# Substitutions in a nanobody against the YdaS antitoxin

The target is YdaS, the antitoxin of the YdaST toxin-antitoxin system from Azospirillum.

Target sequence: MSYAFNIIERLGGTRKVARMLGAAASTVQSWKECGEIPAPRQRELLRIAKREALPLQAEDFFKDDEEDPQSGDVGATGQKDPT

Starting nanobody, numbered sequentially along the chain: EVQLQASGGGLVQPGGSLRLSCAASGIIFSRYAMSWYRQAPGKQREVVATIYTDGDTAYQDSVEGRFTISRDMAKNTVYLQMNSLKPEDTAVYFCNAVRLGGRPLDYWGQGTQVTVSS

This is the structural model for those sequences.
Amino acid sequence: MSYAFNIIERLGGTRKVARMLGAAASTVQSWKECGEIPAPRQRELLRIAKREALPLQAEDFFKDDEEDPQSGDVGATGQKDPT
Amino acid sequence: EVQLQASGGGLVQPGGSLRLSCAASGIIFSRYAMSWYRQAPGKQREVVATIYTDGDTAYQDSVEGRFTISRDMAKNTVYLQMNSLKPEDTAVYFCNAVRLGGRPLDYWGQGTQVTVSS
């Protein structure tokens, strides 16, 4: 998963992030889908996260999920076990 | 399996203090941001404080200067020292963890009740 997908889901999904930024939900959805958040919006999210104590740090925007030694997280997303 | 267990809540008078503990198992602390959340009756759960992977901290404005988050890497435990408690701090407190580059854990646990009598 892209950093943009992971961050948006972490913060509560497309609509919640849109409210945080004062942006259209469709705009935030497009970042989630394309895997890129514009740099000014990254800085805005970090400022908001620090003020609101949200678990977001600068390294999250540069984290390469594919190189994580515990790469099982990607395979576990959407793990709605049918049991 | 990852487990987080919050404890240390209780009934205190305004101006009092409590220390909450969050014992963690199944995670590597240096790879997770650890957060305390709270939920008052009729309100949505909100983040109160976070300690980041490098040890830096952040606090919600309403608790800054009164609450201190810390961690003990050897005990795999995160703490929330709550001073100068106010009735509006009354809530169930939860801890959760977010892996660097990841998403919050699905399991929230039962939380621990903090009640500040007025």

All structures and binding outcomes here are computed predictions rather than measurements.

## R to Y at position 99

The first mutant, R to Y at position 99 in CDR3, is computed to be neutral relative to the starting design, which remains the parent. The arginine lies against target Q70 and forms a salt bridge with target D73. In a shifted pose, the tyrosine instead meets target K63 and P69, while binder Y32 and G102 gain hydrogen bonds to target Q70 and K63, respectively. Gains and losses may roughly cancel.

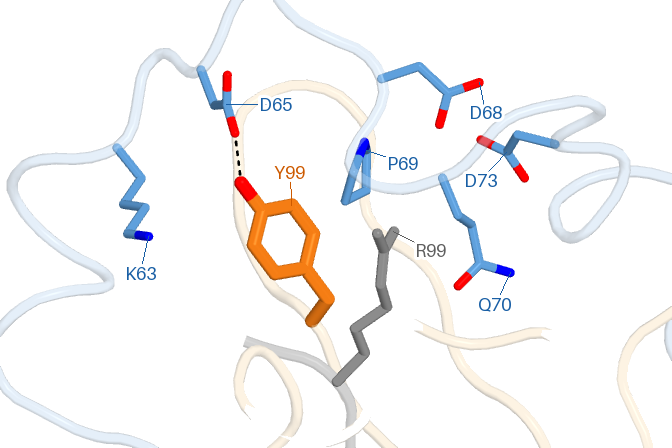
R to Y at position 99, with the old side chain gray, the new one orange, and target residues including K63, P69, Q70 and D73 blue. Throughout, dashed lines are the polar contacts of just the one model drawn; the text follows the consensus of the predictions, so the two can differ.

## Y to F at 52, Y to L at 59, R to N at 99, G to Q at 101

This mutant combines Y to F at position 52, Y to L at 59, R to N at 99 and G to Q at 101, and is computed to be strongly unfavorable. In the parent, binder Y52 hydrogen-bonds to the backbone of target L54, and the backbone of binder G101 bonds to target N6 and D60. Phenylalanine lacks the tyrosine hydroxyl, and glutamine may crowd the loop. With no reliable pose for the mutant, however, no single substitution can be blamed.

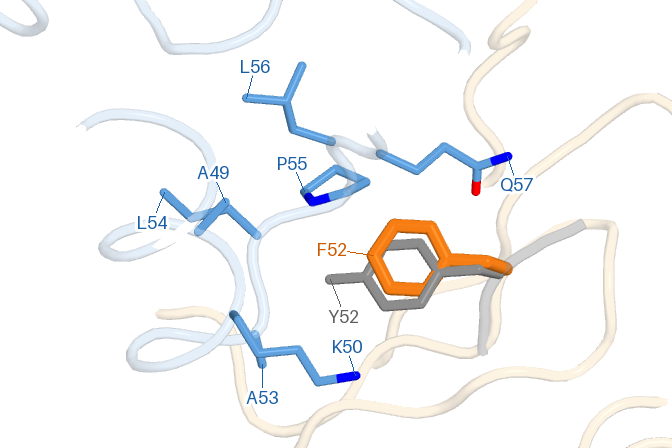
Y to F at position 52, overlaid on the parent's pose near target L54, P55 and Q57.

## T to A at position 53

Changing T to A at position 53 in CDR2 is computed to be unfavorable. Threonine engages target Q57 through backbone and side-chain hydrogen bonds as well as packing, whereas alanine keeps only the backbone bond. The salt bridge from binder R99 to target D73 also disappears. The missing hydroxyl is a likely cause, since it suits the polar amide of glutamine.

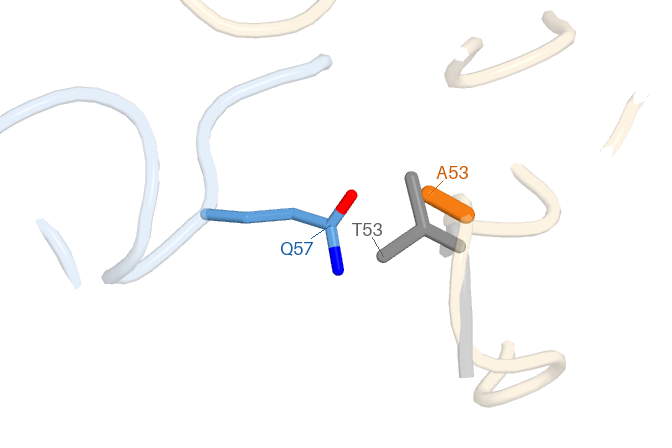
T to A at position 53, beside target Q57.

## T to Y at position 57

T to Y at position 57, also in CDR2, is computed to make little difference, and the parent stays. Threonine only grazes target K50. The mutant shifts its pose and hydrogen-bonds to that lysine, but loses the salt bridge between binder R99 and target D73. The new bond comes from the binder's backbone, so the aromatic ring itself seems to add little.

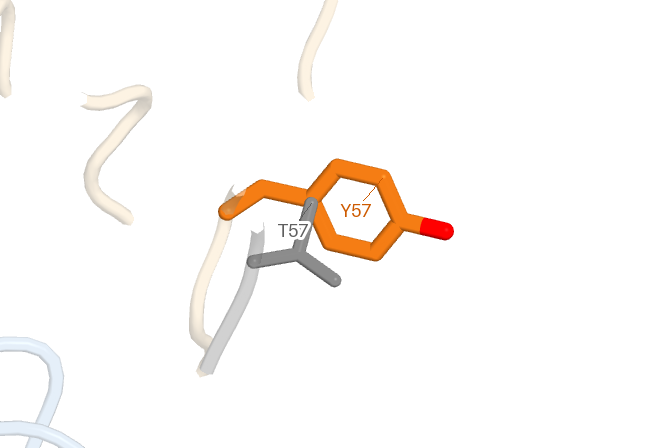
T to Y at position 57, with no target residue near enough to draw.

## S to A at 35, Y to F at 59, R to I at 99, R to A at 103

Together, S to A at position 35, Y to F at 59, R to I at 99 and R to A at 103 are computed to be unfavorable. Binder positions 35, 59 and 103 have at most marginal contact before and after. The pose moves, and isoleucine at 99 gives up the contacts with target Q70 and D73. Tyrosine lost these without penalty, so their loss alone is an incomplete explanation.

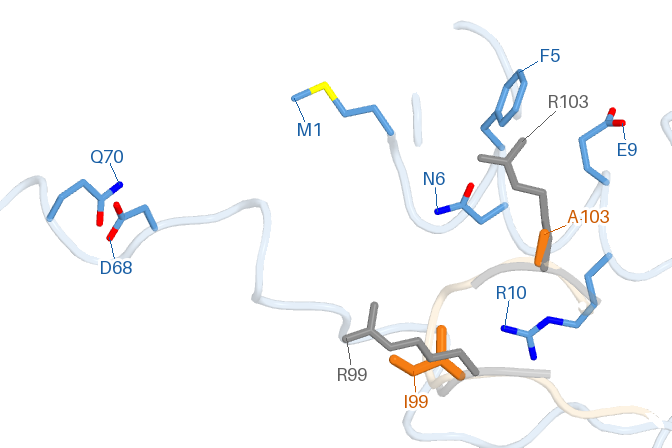
R to I at position 99 and R to A at position 103, with target residues including N6, R10, D68 and Q70.

## Y to S at position 52

On its own, Y to S at position 52 is computed to be strongly unfavorable, leaving no dependable pose. This CDR2 tyrosine rests against target P55 and Q57 while bonding to the backbone of target L54. Serine also has a hydroxyl, but is probably too short to reach the same partner, and it offers no ring to lay against the proline.

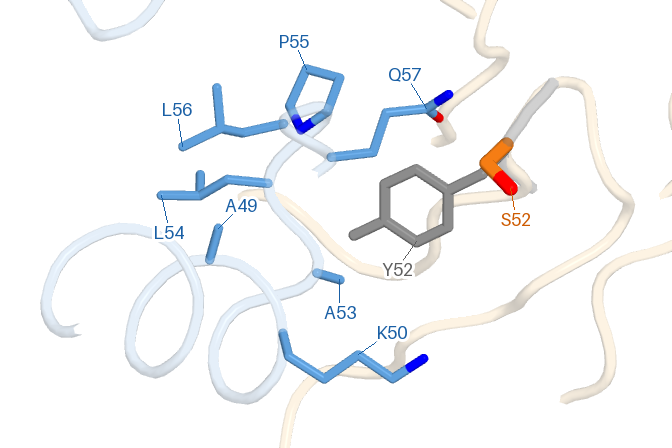
Y to S at position 52, superimposed on the parent's pose beside target L54, P55 and Q57.

## P to A at position 104

The substitution P to A at position 104 in CDR3 is computed to be favorable, and this mutant becomes the parent. Proline packs against target R10, whereas alanine, in a shifted pose, sits against target N6 in the same helix. Releasing proline's backbone constraint may let the loop settle more comfortably. The gain comes despite loss of the salt bridge from binder R99 to target D73.

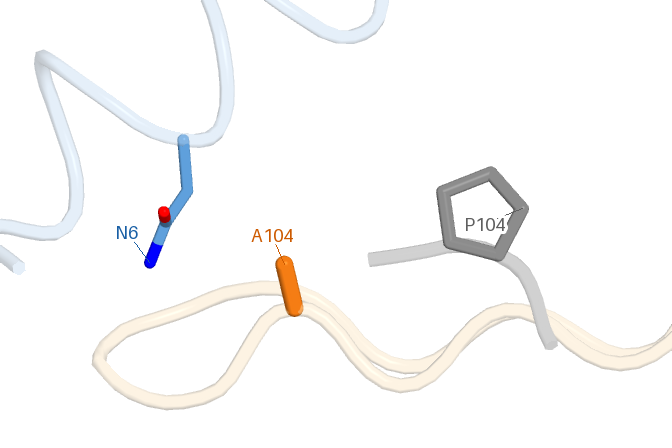
P to A at position 104 near target N6, with the old binder laid onto the new pose.

## M to F at position 34

M to F at position 34 in CDR1 is computed to be unfavorable. Neither residue contacts the target consistently, yet the pose changes. Binder A33 leaves target P55 and binder Y37 loses its hydrogen bond to target R10, although CDR3 gains some contacts. This methionine usually points into a nanobody's core, so a rigid ring may disturb the binding surface from beneath.

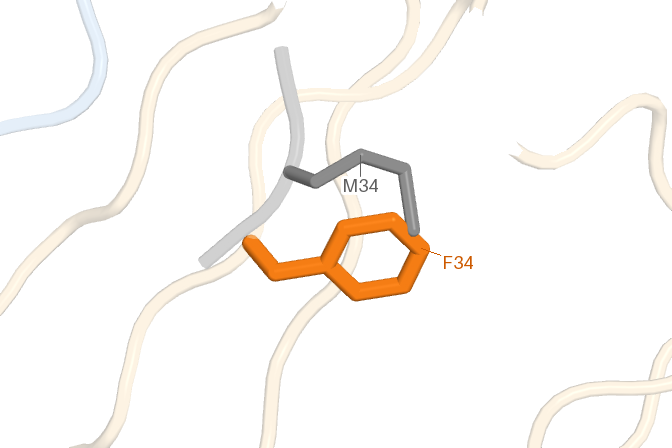
M to F at position 34, with no target residue close enough to show.

## R to N at position 103

Replacing R with N at position 103 in CDR3 is computed to be favorable, and the substitution is carried forward alongside A104. Arginine brushes target N6 and E67 through P69, while asparagine lightly touches target N6 and D64. Such faint contacts do not explain the gain.

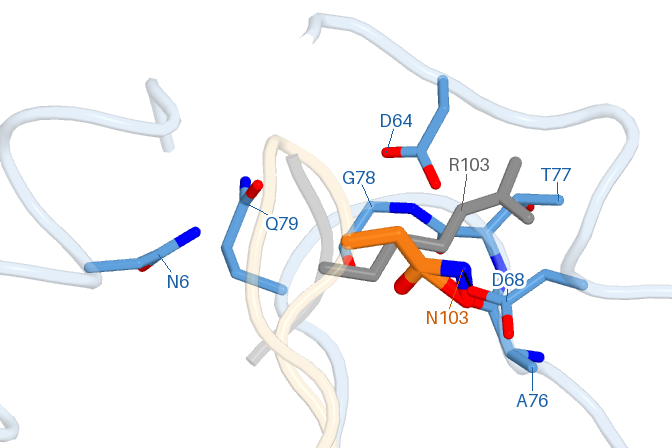
R to N at position 103, with target residues including N6, D64 and D68.

## L to Y at position 105

The mutant with L to Y at position 105 is computed to be about level with the parent and is not kept. This CDR3 leucine packs against target D73, while tyrosine merely skims target E67, D68, S71 and A76. The leucine contact appears dispensable, and the ring finds no firm seat in this acidic stretch.

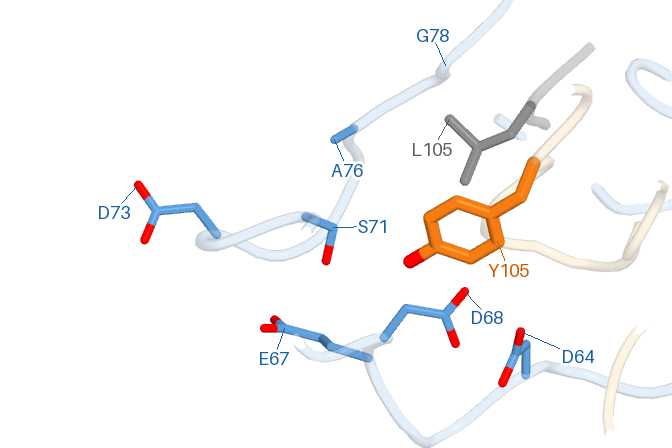
L to Y at position 105, among target residues including E67, D68, S71 and D73.

## L to R at position 105

L to R at position 105 is also computed to be neutral, so leucine stays. Arginine trades the packing on target D73 for a hydrogen bond to the backbone of target E66 and a salt bridge with target D68. Its charge suits the region, but the cost of shedding water and ordering flexible groups may offset the attraction.

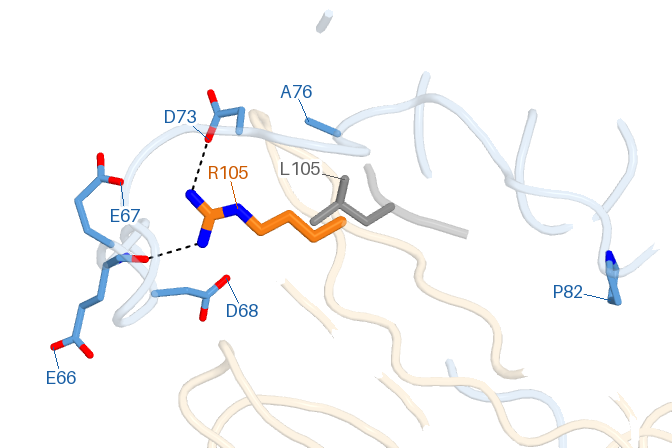
L to R at position 105, with target residues including E66, D68 and D73.

## T to Y at 50, A to L at 58, G to L at 101, D to Y at 106

Combining T to Y at position 50, A to L at 58, G to L at 101 and D to Y at 106 is computed to be highly unfavorable. In the parent's CDR2, T50 bonds to the backbone of target A53, and A58 fits against target K50 and A53. In its CDR3, G101 bonds to target N6 and D60, and D106 forms a salt bridge with target R10.

Every substitution adds bulk, and the last also removes a complementary charge. No trustworthy pose emerges, and their effects cannot be separated.

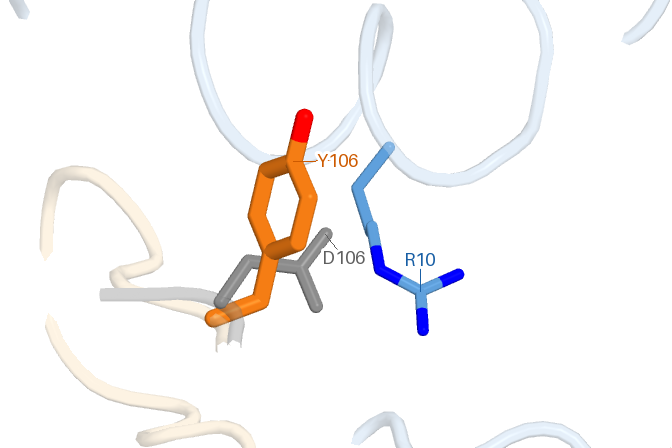
D to Y at position 106, overlaid on the parent's pose beside target R10.

## V to L at position 98

V to L at position 98 in CDR3 is computed to have no clear effect, leaving the parent unchanged. Valine contacts target P55, and the longer leucine reaches target R10 as well. There seems to be room for either aliphatic side chain, though the added contact brings no evident predicted benefit.

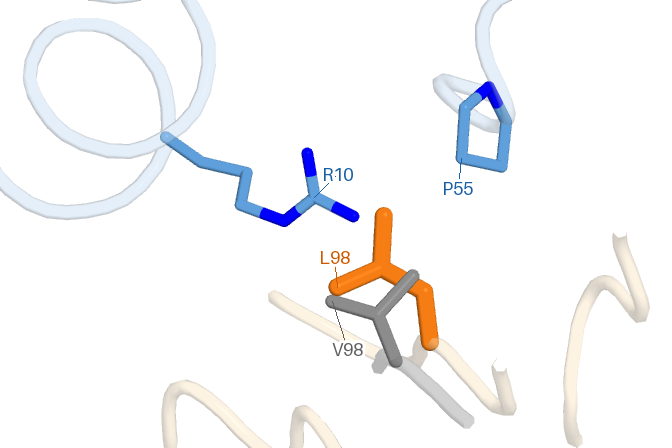
V to L at position 98, with target R10 and P55.

## T to S at 53, T to I at 57, V to L at 98, L to R at 105

A mutant carrying T to S at position 53, T to I at 57, V to L at 98 and L to R at 105 is computed to be favorable and becomes the parent. Binder S53 loses threonine's packing but keeps the parent's hydrogen bonds to target Q57 and E59, supporting the idea that the hydroxyl matters. Binder I57, like the threonine, only grazes target K50. Binder L98 adds contact with target R10, and binder R105 exchanges packing on target D73 for a bond to the backbone of target E66.

The substitutions at 98 and 105 are each neutral alone, and the other two are not tested singly. The gain could come from either of those two or from the combination.

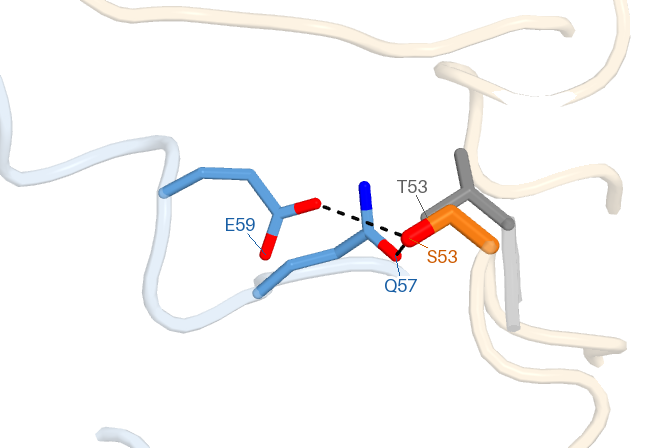
T to S at position 53, with target Q57 and E59.

## S to M at position 35

S to M at position 35 in CDR1 is computed to be strongly unfavorable. Serine makes only glancing contact with target P55, and the mutant cannot be placed reliably. Methionine may intrude where binder A33, T50, Y52 and L98 gather around that proline. A residue with little contact can still have little room to grow.

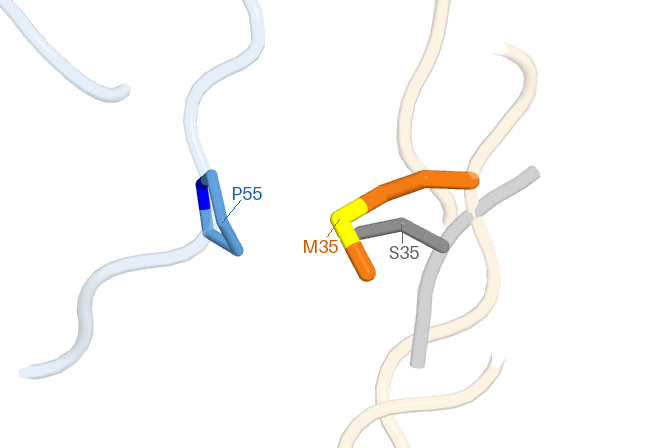
S to M at position 35, near target P55.

## G to L at 26, S to K at 30, S to G at 35, G to D at 101

Taken together, G to L at position 26, S to K at 30, S to G at 35 and G to D at 101 are computed to be highly unfavorable. The three CDR1 positions have little or no target contact, but nearby binder I28 loses its hold on target D68 and P69. Binder D101 keeps the backbone bond to target N6 and loses the one to target D60. Repulsion between the aspartates is plausible, as is a disturbed CDR1.

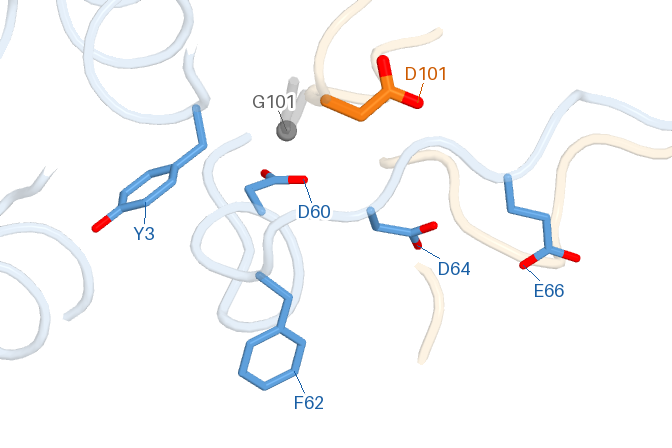
G to D at position 101, with target residues including D60, F62, D64 and E66.

## G to L at position 101

Made alone, G to L at position 101 is computed to be unfavorable. Leucine packs against target F62 and its backbone still bonds to target D60, but the bond to target N6 is gone. The pose shifts, and binder I28 again parts from target D68 and P69. Glycine's small size and flexibility probably permit a close backbone approach that is worth more than the hydrophobic contact.

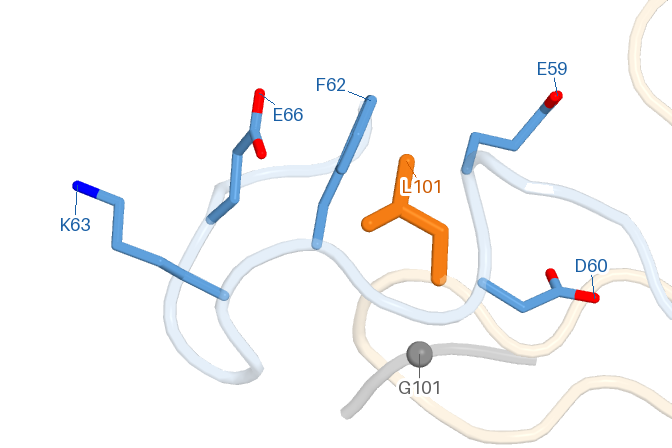
G to L at position 101 near target D60, F62 and K63, with the old binder laid onto the new pose.

## The final design

The best design is the last parent, carrying T to S at position 53, T to I at 57, V to L at 98, R to N at 103, P to A at 104 and L to R at 105. It is computed to be far more favorable than the start, and its interface is predicted with confidence.

Final sequence: EVQLQASGGGLVQPGGSLRLSCAASGIIFSRYAMSWYRQAPGKQREVVATIYSDGDIAYQDSVEGRFTISRDMAKNTVYLQMNSLKPEDTAVYFCNALRLGGNARDYWGQGTQVTVSS

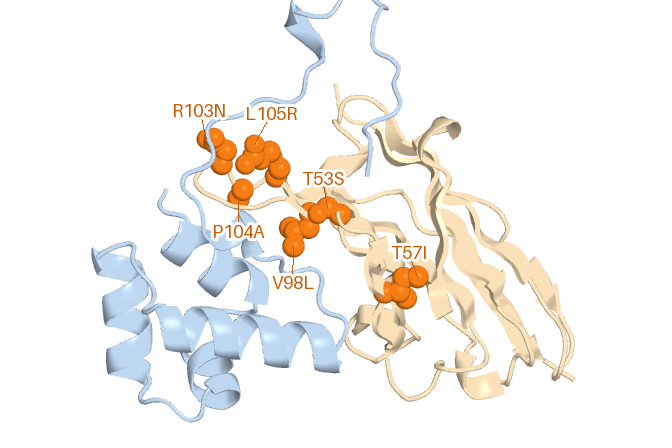
The whole final complex, with the target pale blue, the binder pale orange, and side chains that differ from the start as orange spheres.

## What this target wants from a binder

The predictions favor a close fit around the target loop from A53 to Q57. On the binder, that means tyrosine at 52 for packing and a bond to the target backbone, a small hydroxyl side chain at 53, and valine or leucine at 98 against target P55. Binder A33, V47, T50 and A58 complete this surface, and binder D56 pairs with target K50, although none of these is tested alone.

At the target helix bearing N6 and R10, the predictions favor glycine at binder position 101 and alanine over proline at 104. Asparagine is preferred to arginine at 103, for reasons that remain unclear. In the modelled complex, binder L100 supplies nonpolar packing, while binder Y37, N96 and D106 give target R10 polar and acidic partners.

The target's acidic tail is contacted by binder I28, R31, Y32, R99 and R105. Positions 99 and 105 each tolerate quite different side chains, and an added salt bridge at 105 does not by itself improve predicted binding. The predictions argue against shrinking binder Y52 to serine, removing the hydroxyl at 53, or adding bulk at 34, 35 or 101.